# Shaping a minibinder against a bacterial HicB-like antitoxin domain protein

Target sequence: MTKSYTYRTIIEPDGKFFHGYVPALSGCHTFGKTIAETKRHLKDAIEVYIESLIQEKKIIPSDASFESFETVSFPYPHKVYA

Starting binder sequence: LEGLKRKLRAQMAELEELAKKHPQFADKVADRKKQLDELVKMPPSRRVENAMKMLIRMREELIKKIRAN

Predicted starting complex, target first:
Amino acid sequence: MTKSYTYRTIIEPDGKFFHGYVPALSGCHTFGKTIAETKRHLKDAIEVYIESLIQEKKIIPSDASFESFETVSFPYPHKVYA
Amino acid sequence: LEGLKRKLRAQMAELEELAKKHPQFADKVADRKKQLDELVKMPPSRRVENAMKMLIRMREELIKKIRAN
């Protein structure tokens, strides 16, 4: 029997690399040369993080956050002030 | 950050010796080495420090898994 854990991950550019982290898992950070590599490193890090919590019999955080995206529009070209 | 690098280098030596005895872990050991090689090339930052701390934890768990076999 398998139990699954799902977490939102954030990947952001950082110079010529990408920084990855997991908001629900404090300290779960990694880097990669590409977005795909960073995702792979993050999955590996999450597995270790959760495995450690299970072995220490600690509470495993859940990710209950909601994401939404909002679009706003402005006329173009813009008025220039100053 | 030099203390984190020193610990990561010590772990790498242990992992390489363990990989010789346990070839089934060679790919994971190589991945942990590649991640360190990338991190040491990056400019110092809090993000890099946090990533190094996570890599130390990942290597500690890998060492435990190898020694349990």
């Amino acid at each position: 029997m398998t139990k699954s854990y799902t977490y939102r991950t954030i990947i952001e550019p950082d110079g010529k690399f990408f920084h990855g982290y997991v908001p629900a898992l404090s300290g779960c950070h990694t880097f990669g040369k590409t977005i795909a590599e960073t995702k792979r490193h993050l999955k590996d890090a999450i597995e270790v993080y959760i495995e450690s919590l299970i072995q220490e019999k600690k509470i495993i955080p859940s990710d209950a956050s909601f994401e939404s995206f909002e679009t706003v529009s402005f006329p173009y070209p813009h008025k220039v002030y100053a | 950050l030099e203390g984190l690098k020193r610990k990561l280098r010590a772990q790498m030596a242990e992992l390489e010796e363990l990989a010789k005895k346990h070839p089934q872990f060679a790919d994971k050991v190589a991945d942990r080495k590649k991640q360190l090689d990338e991190l040491v090339k990056m400019p110092p930052s809090r993000r890099v420090e946090n990533a190094m701390k996570m890599l130390i934890r990942m290597r500690e768990e890998l060492i435990k898994k190898i020694r349990a076999n």

The target is a bacterial protein containing a HicB-like antitoxin domain. Its site combines strands carrying Glu12, Asp14, Phe17, His19, His29 and Phe31 with a helix running through Glu37, Asp44, Val48 and Tyr49. The 69-residue binder meets it mainly with helices 2 and 3.

All structures here, and all verdicts on whether binding rises, falls or holds, are computed rather than measured. Each candidate carries one edit to the parent sequence, the best design so far.

## The charged rim

Binder Arg47 packs against target Glu12, His19 and Phe31 and forms salt bridges with Glu12 and Asp14. Does Arg47→His loosen the binder's hold? Yes, the predicted hold is reduced. Histidine keeps the His19 and Phe31 contacts and hydrogen-bonds to Asp14, but both salt bridges go. It probably lacks the reach and charge this acidic patch favors.

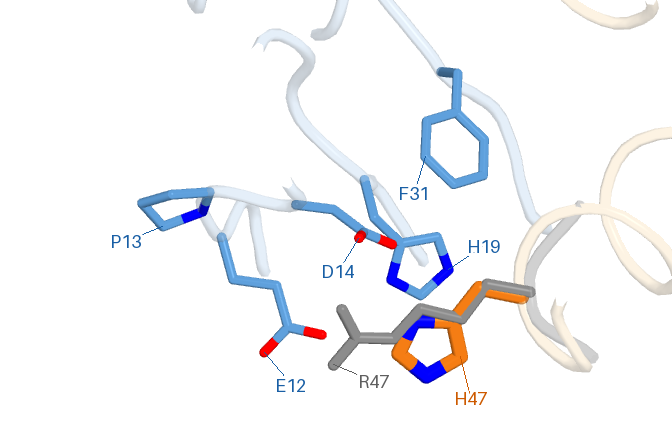
Arg47→His beside target Glu12, Asp14, His19 and Phe31, with the old side chain gray, the new one orange and target residues blue. Dashes in these pictures mark polar contacts in a single prediction; the description keeps to bonds found in a majority of the models.

Binder Lys34, on helix 2, forms a salt bridge with target Glu37. True or false: the Lys34→His candidate and the parent sequence bind about equally? True, as modelled, and the parent sequence stays. Histidine hydrogen-bonds to Glu37, while binder Glu38 loses its salt bridge with target Lys33. These charge pairs may contribute little.

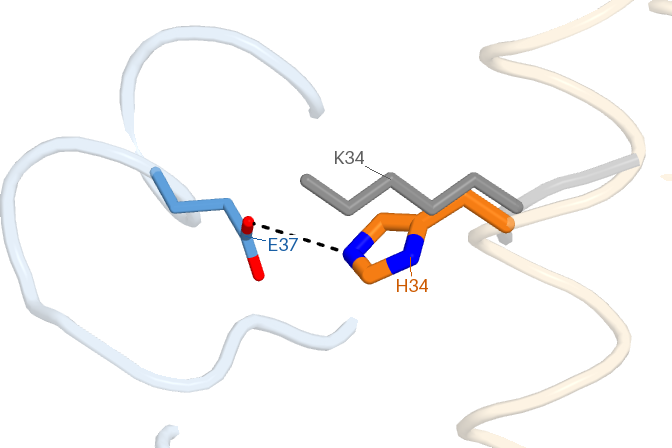
Lys34→His beside target Glu37.

With binder Arg47 still bridging the two target acids, does Arg47→Tyr bind more tightly? No, predicted binding is far weaker. No reliable bound arrangement emerges, so contacts cannot be read, though tyrosine, like histidine, cannot supply arginine's charge.

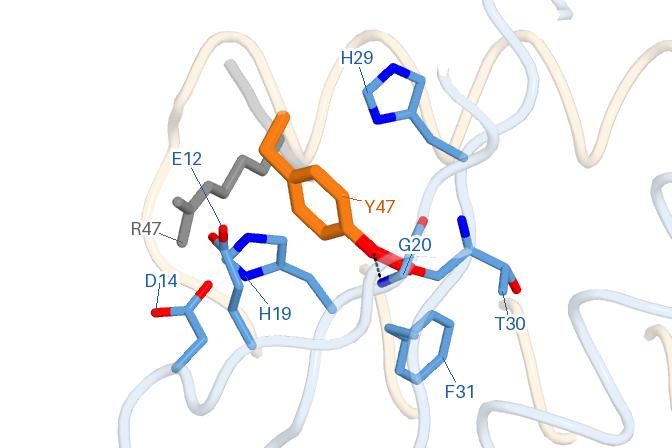
Arg47→Tyr near target Glu12, Asp14, His19 and Phe31.

## The face of helix 3

Binder Met58 lies against Asp44, Ala45 and Val48 of the target helix. If Met58→Phe is introduced, is binding predicted to drop? Yes, sharply. The ring only grazes target Val48, and binder Arg47 stops packing against Glu12, although binder Lys64 gains a hydrogen bond to target Gln55. A rigid ring apparently cannot settle where flexible methionine does.

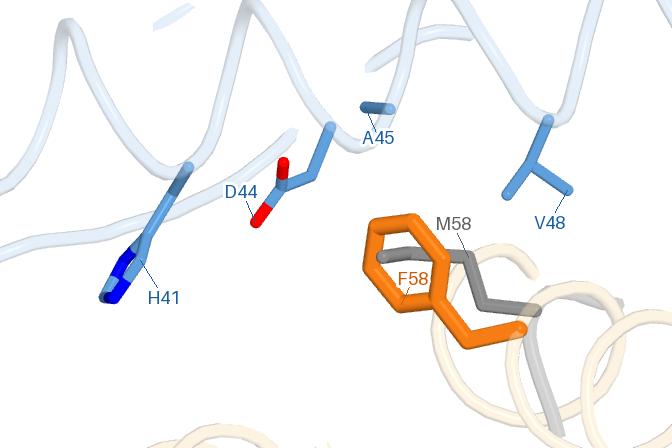
Met58→Phe beside target His41, Asp44, Ala45 and Val48.

The binder has its own Val48, which rests on target Phe31. Does Val48→Arg weaken the hold? Yes, the computed hold weakens. Arginine makes scant contact with Phe31, suggesting that a long, charged chain replaces valine's compact nonpolar surface poorly.

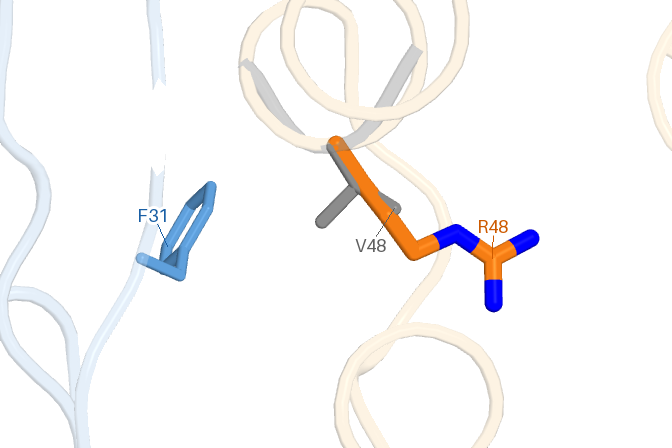
Binder Val48→Arg beside target Phe31.

Binder Met54 nestles among target Cys28, Ala45, Val48 and Tyr49. Is it true that Met54→His binds about as well as the parent sequence? No, it is predicted to bind worse. Histidine keeps three of these partners and hydrogen-bonds to the Ala45 backbone, but loses target Val48. This largely nonpolar pocket seems to prefer a pliable, nonpolar occupant.

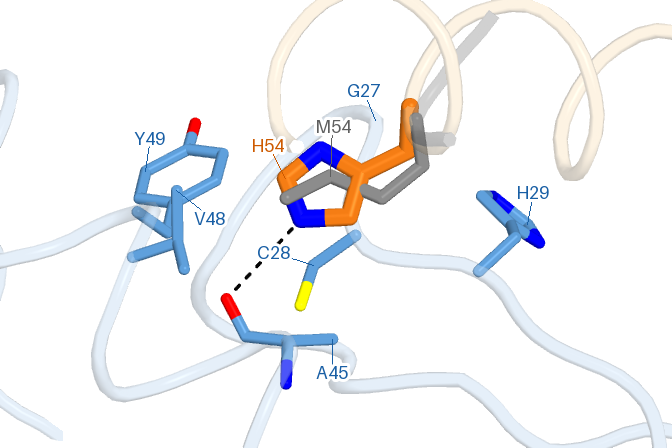
Met54→His among target Cys28, Ala45, Val48 and Tyr49.

Farther along, binder Glu61 packs against target Val48. Does Glu61→Met bind more tightly? Yes, it is predicted to, and it becomes the parent sequence. Methionine keeps that contact and adds target Glu51, Ser52 and Gln55. The gain plausibly comes from broader packing and from removing a negative charge near Glu51.

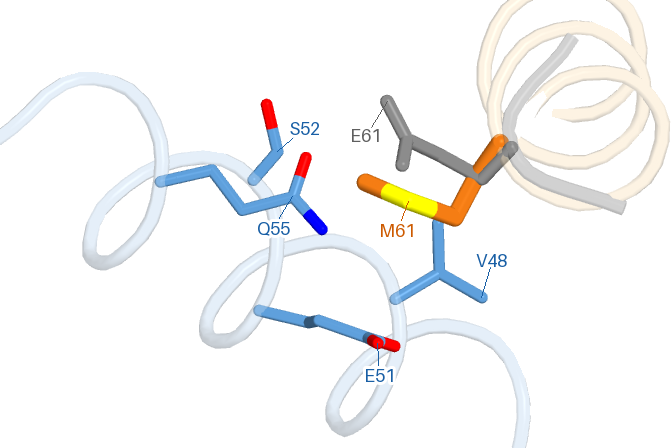
Glu61→Met beside target Val48, Glu51, Ser52 and Gln55.

Suppose Val48→Met replaces the binder valine on target Phe31. Is binding expected to fall? Yes, by a wide margin. Methionine hardly meets Phe31, and binder Met54 loses target Cys28. Being nonpolar is evidently not enough, and shape probably matters.

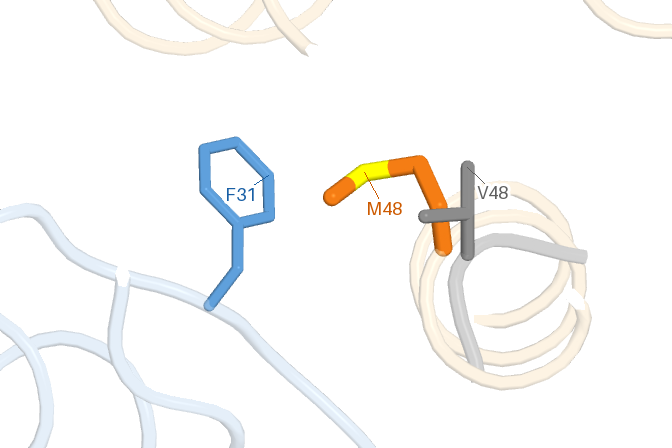
Binder Val48→Met beside target Phe31.

Does Val48→Ala, which shortens that same Phe31-facing binder side chain, reduce the hold? Yes, the predicted hold is greatly reduced. Alanine scarcely reaches the ring, likely leaving a gap that valine's branches filled.

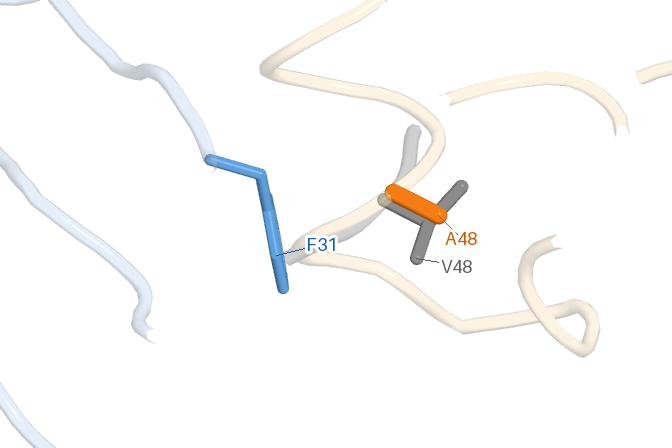
Binder Val48→Ala beside target Phe31.

Binder Ala51 sits against target Thr30 and Phe31. True or false: Ala51→Gly leaves binding about the same? False, the candidate is modelled as binding worse. Glycine loses both contacts and only brushes target His29. The missing methyl group probably costs packing, and glycine also tends to destabilize helices.

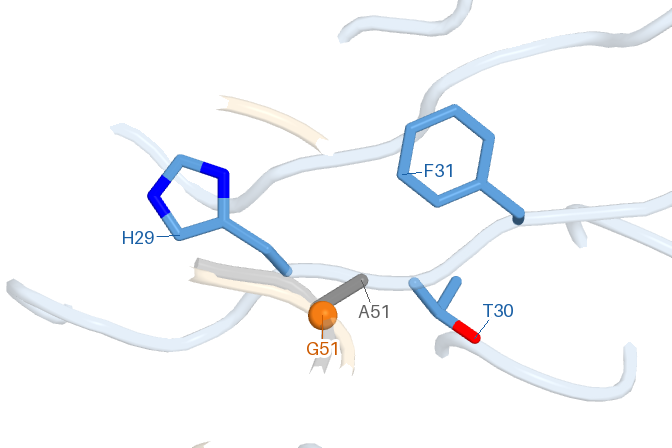
Ala51→Gly beside target His29, Thr30 and Phe31.

## Helix 2, helix 3 and the amino terminus

Binder Arg32, on helix 2, forms a salt bridge with target Asp44. Does Arg32→Tyr bind more tightly than the parent sequence? Yes, predicted binding tightens, and the edit is carried forward alongside Met61. Tyrosine both hydrogen-bonds to Asp44 and packs against it, a combination that may be worth more here than the charge pair.

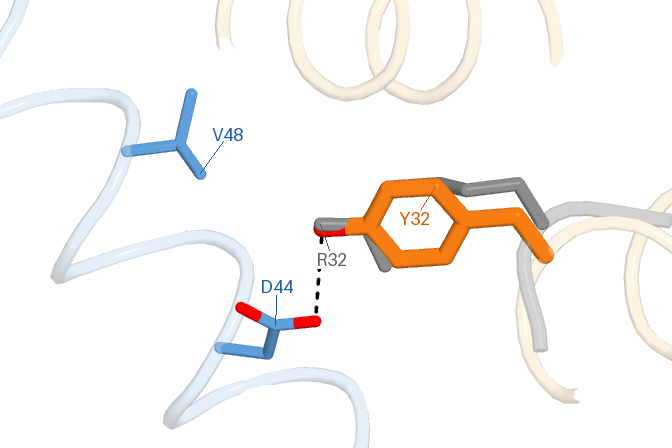
Arg32→Tyr beside target Asp44 and Val48.

Assume Ala51→Gln enlarges the binder side chain lying on target Thr30 and Phe31. Is binding predicted to drop? Yes, it is. Glutamine keeps both partners, adds His29 and hydrogen-bonds to the Thr30 backbone. Elsewhere, binder Gln35 and Glu38 gain aromatic contacts, but Tyr32 stops packing against target Asp44, and Arg47 against Glu12. The extra bulk may shift the binder's seating, so with glycine also faring worse, alanine looks the best fit.

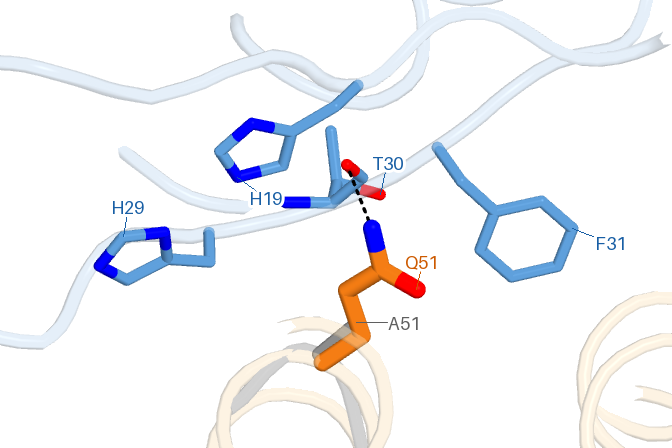
Ala51→Gln beside target His19, His29, Thr30 and Phe31.

Binder Leu1, at the tip of the chain, has no lasting contact with the target. Does Leu1→Met lessen the hold? No, the computed hold becomes firmer, and this candidate becomes the parent sequence. Methionine makes no lasting contact either, so the interface does not explain the gain.

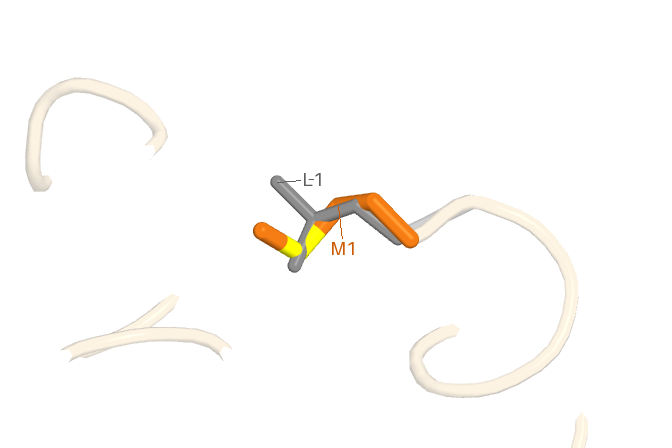
Leu1→Met, with no target residue close enough to be drawn.

Binder Leu39, on helix 2, packs against target Phe31. Is it true that Leu39→Val and the parent sequence bind about equally? No, the candidate is predicted to bind worse. Valine keeps no steady contact with the target, presumably because it is too short to reach the ring.

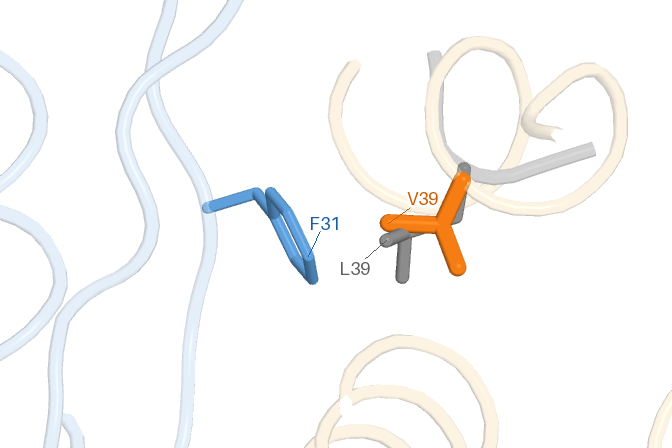
Leu39→Val beside target Phe31.

Binder Met54 still fills the pocket of target Cys28, Ala45, Val48 and Tyr49. Does Met54→Ile bind more tightly? No, modelled binding is much weaker. Isoleucine only skims Gly27, His29, Ala45 and Tyr49. Binder Glu38, Arg47 and Ala51 each lose a packing contact, although Arg57 gains polar links to target Ser52 and Glu56. Like histidine, branched isoleucine probably cannot match methionine's slender reach.

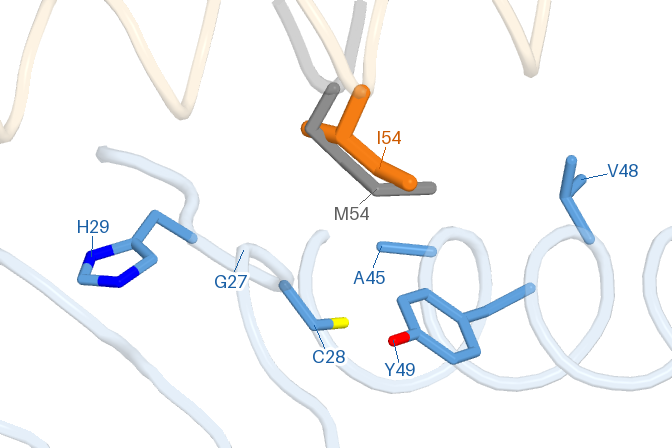
Met54→Ile among target Gly27, Cys28, His29, Ala45, Val48 and Tyr49.

If Val48→Trp replaces the binder valine resting on target Phe31, is binding expected to decline? Yes, a decline is predicted. Despite its size, tryptophan makes only glancing contact with Phe31. Every replacement tried here loses that packing, which points to a close fit for valine.

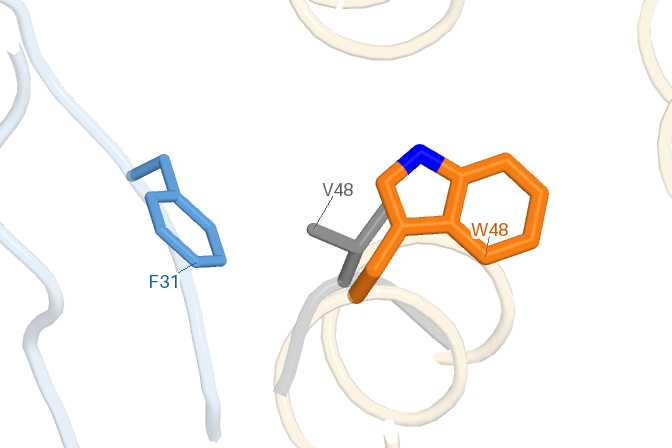
Binder Val48→Trp beside target Phe31.

## The whole interface

The best design carries Leu1→Met/Arg32→Tyr/Glu61→Met. It is predicted to bind far better than the starting binder, with a confidently modelled interface.

Final binder sequence: MEGLKRKLRAQMAELEELAKKHPQFADKVADYKKQLDELVKMPPSRRVENAMKMLIRMREMLIKKIRAN

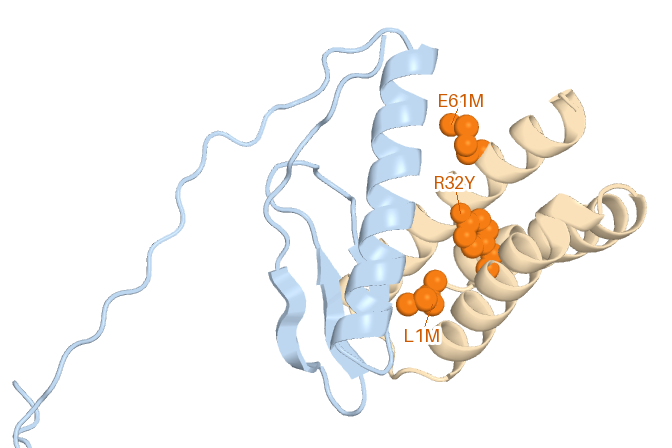
The final complex, with the target pale blue, the binder pale orange and side chains that differ from the start as orange spheres.

The predictions favor closely fitted nonpolar side chains around target Phe31: leucine at binder position 39, valine at 48 and alanine at 51, with Met42 also in contact but untested. Along the target helix, they favor flexible methionines at binder positions 54, 58 and 61.

At the polar edges, they favor arginine at binder position 47 for target Glu12 and Asp14, and tyrosine at 32 for target Asp44. Binder position 34 accepts lysine or histidine, and the benefit of Met1 remains unexplained.

The predictions argue against resizing binder residues 39, 48 or 51, putting rings or branched chains in place of Met54, putting a ring at 58, and removing the charge at 47. An added hydrogen bond is not expected to help when it comes at the expense of the existing fit.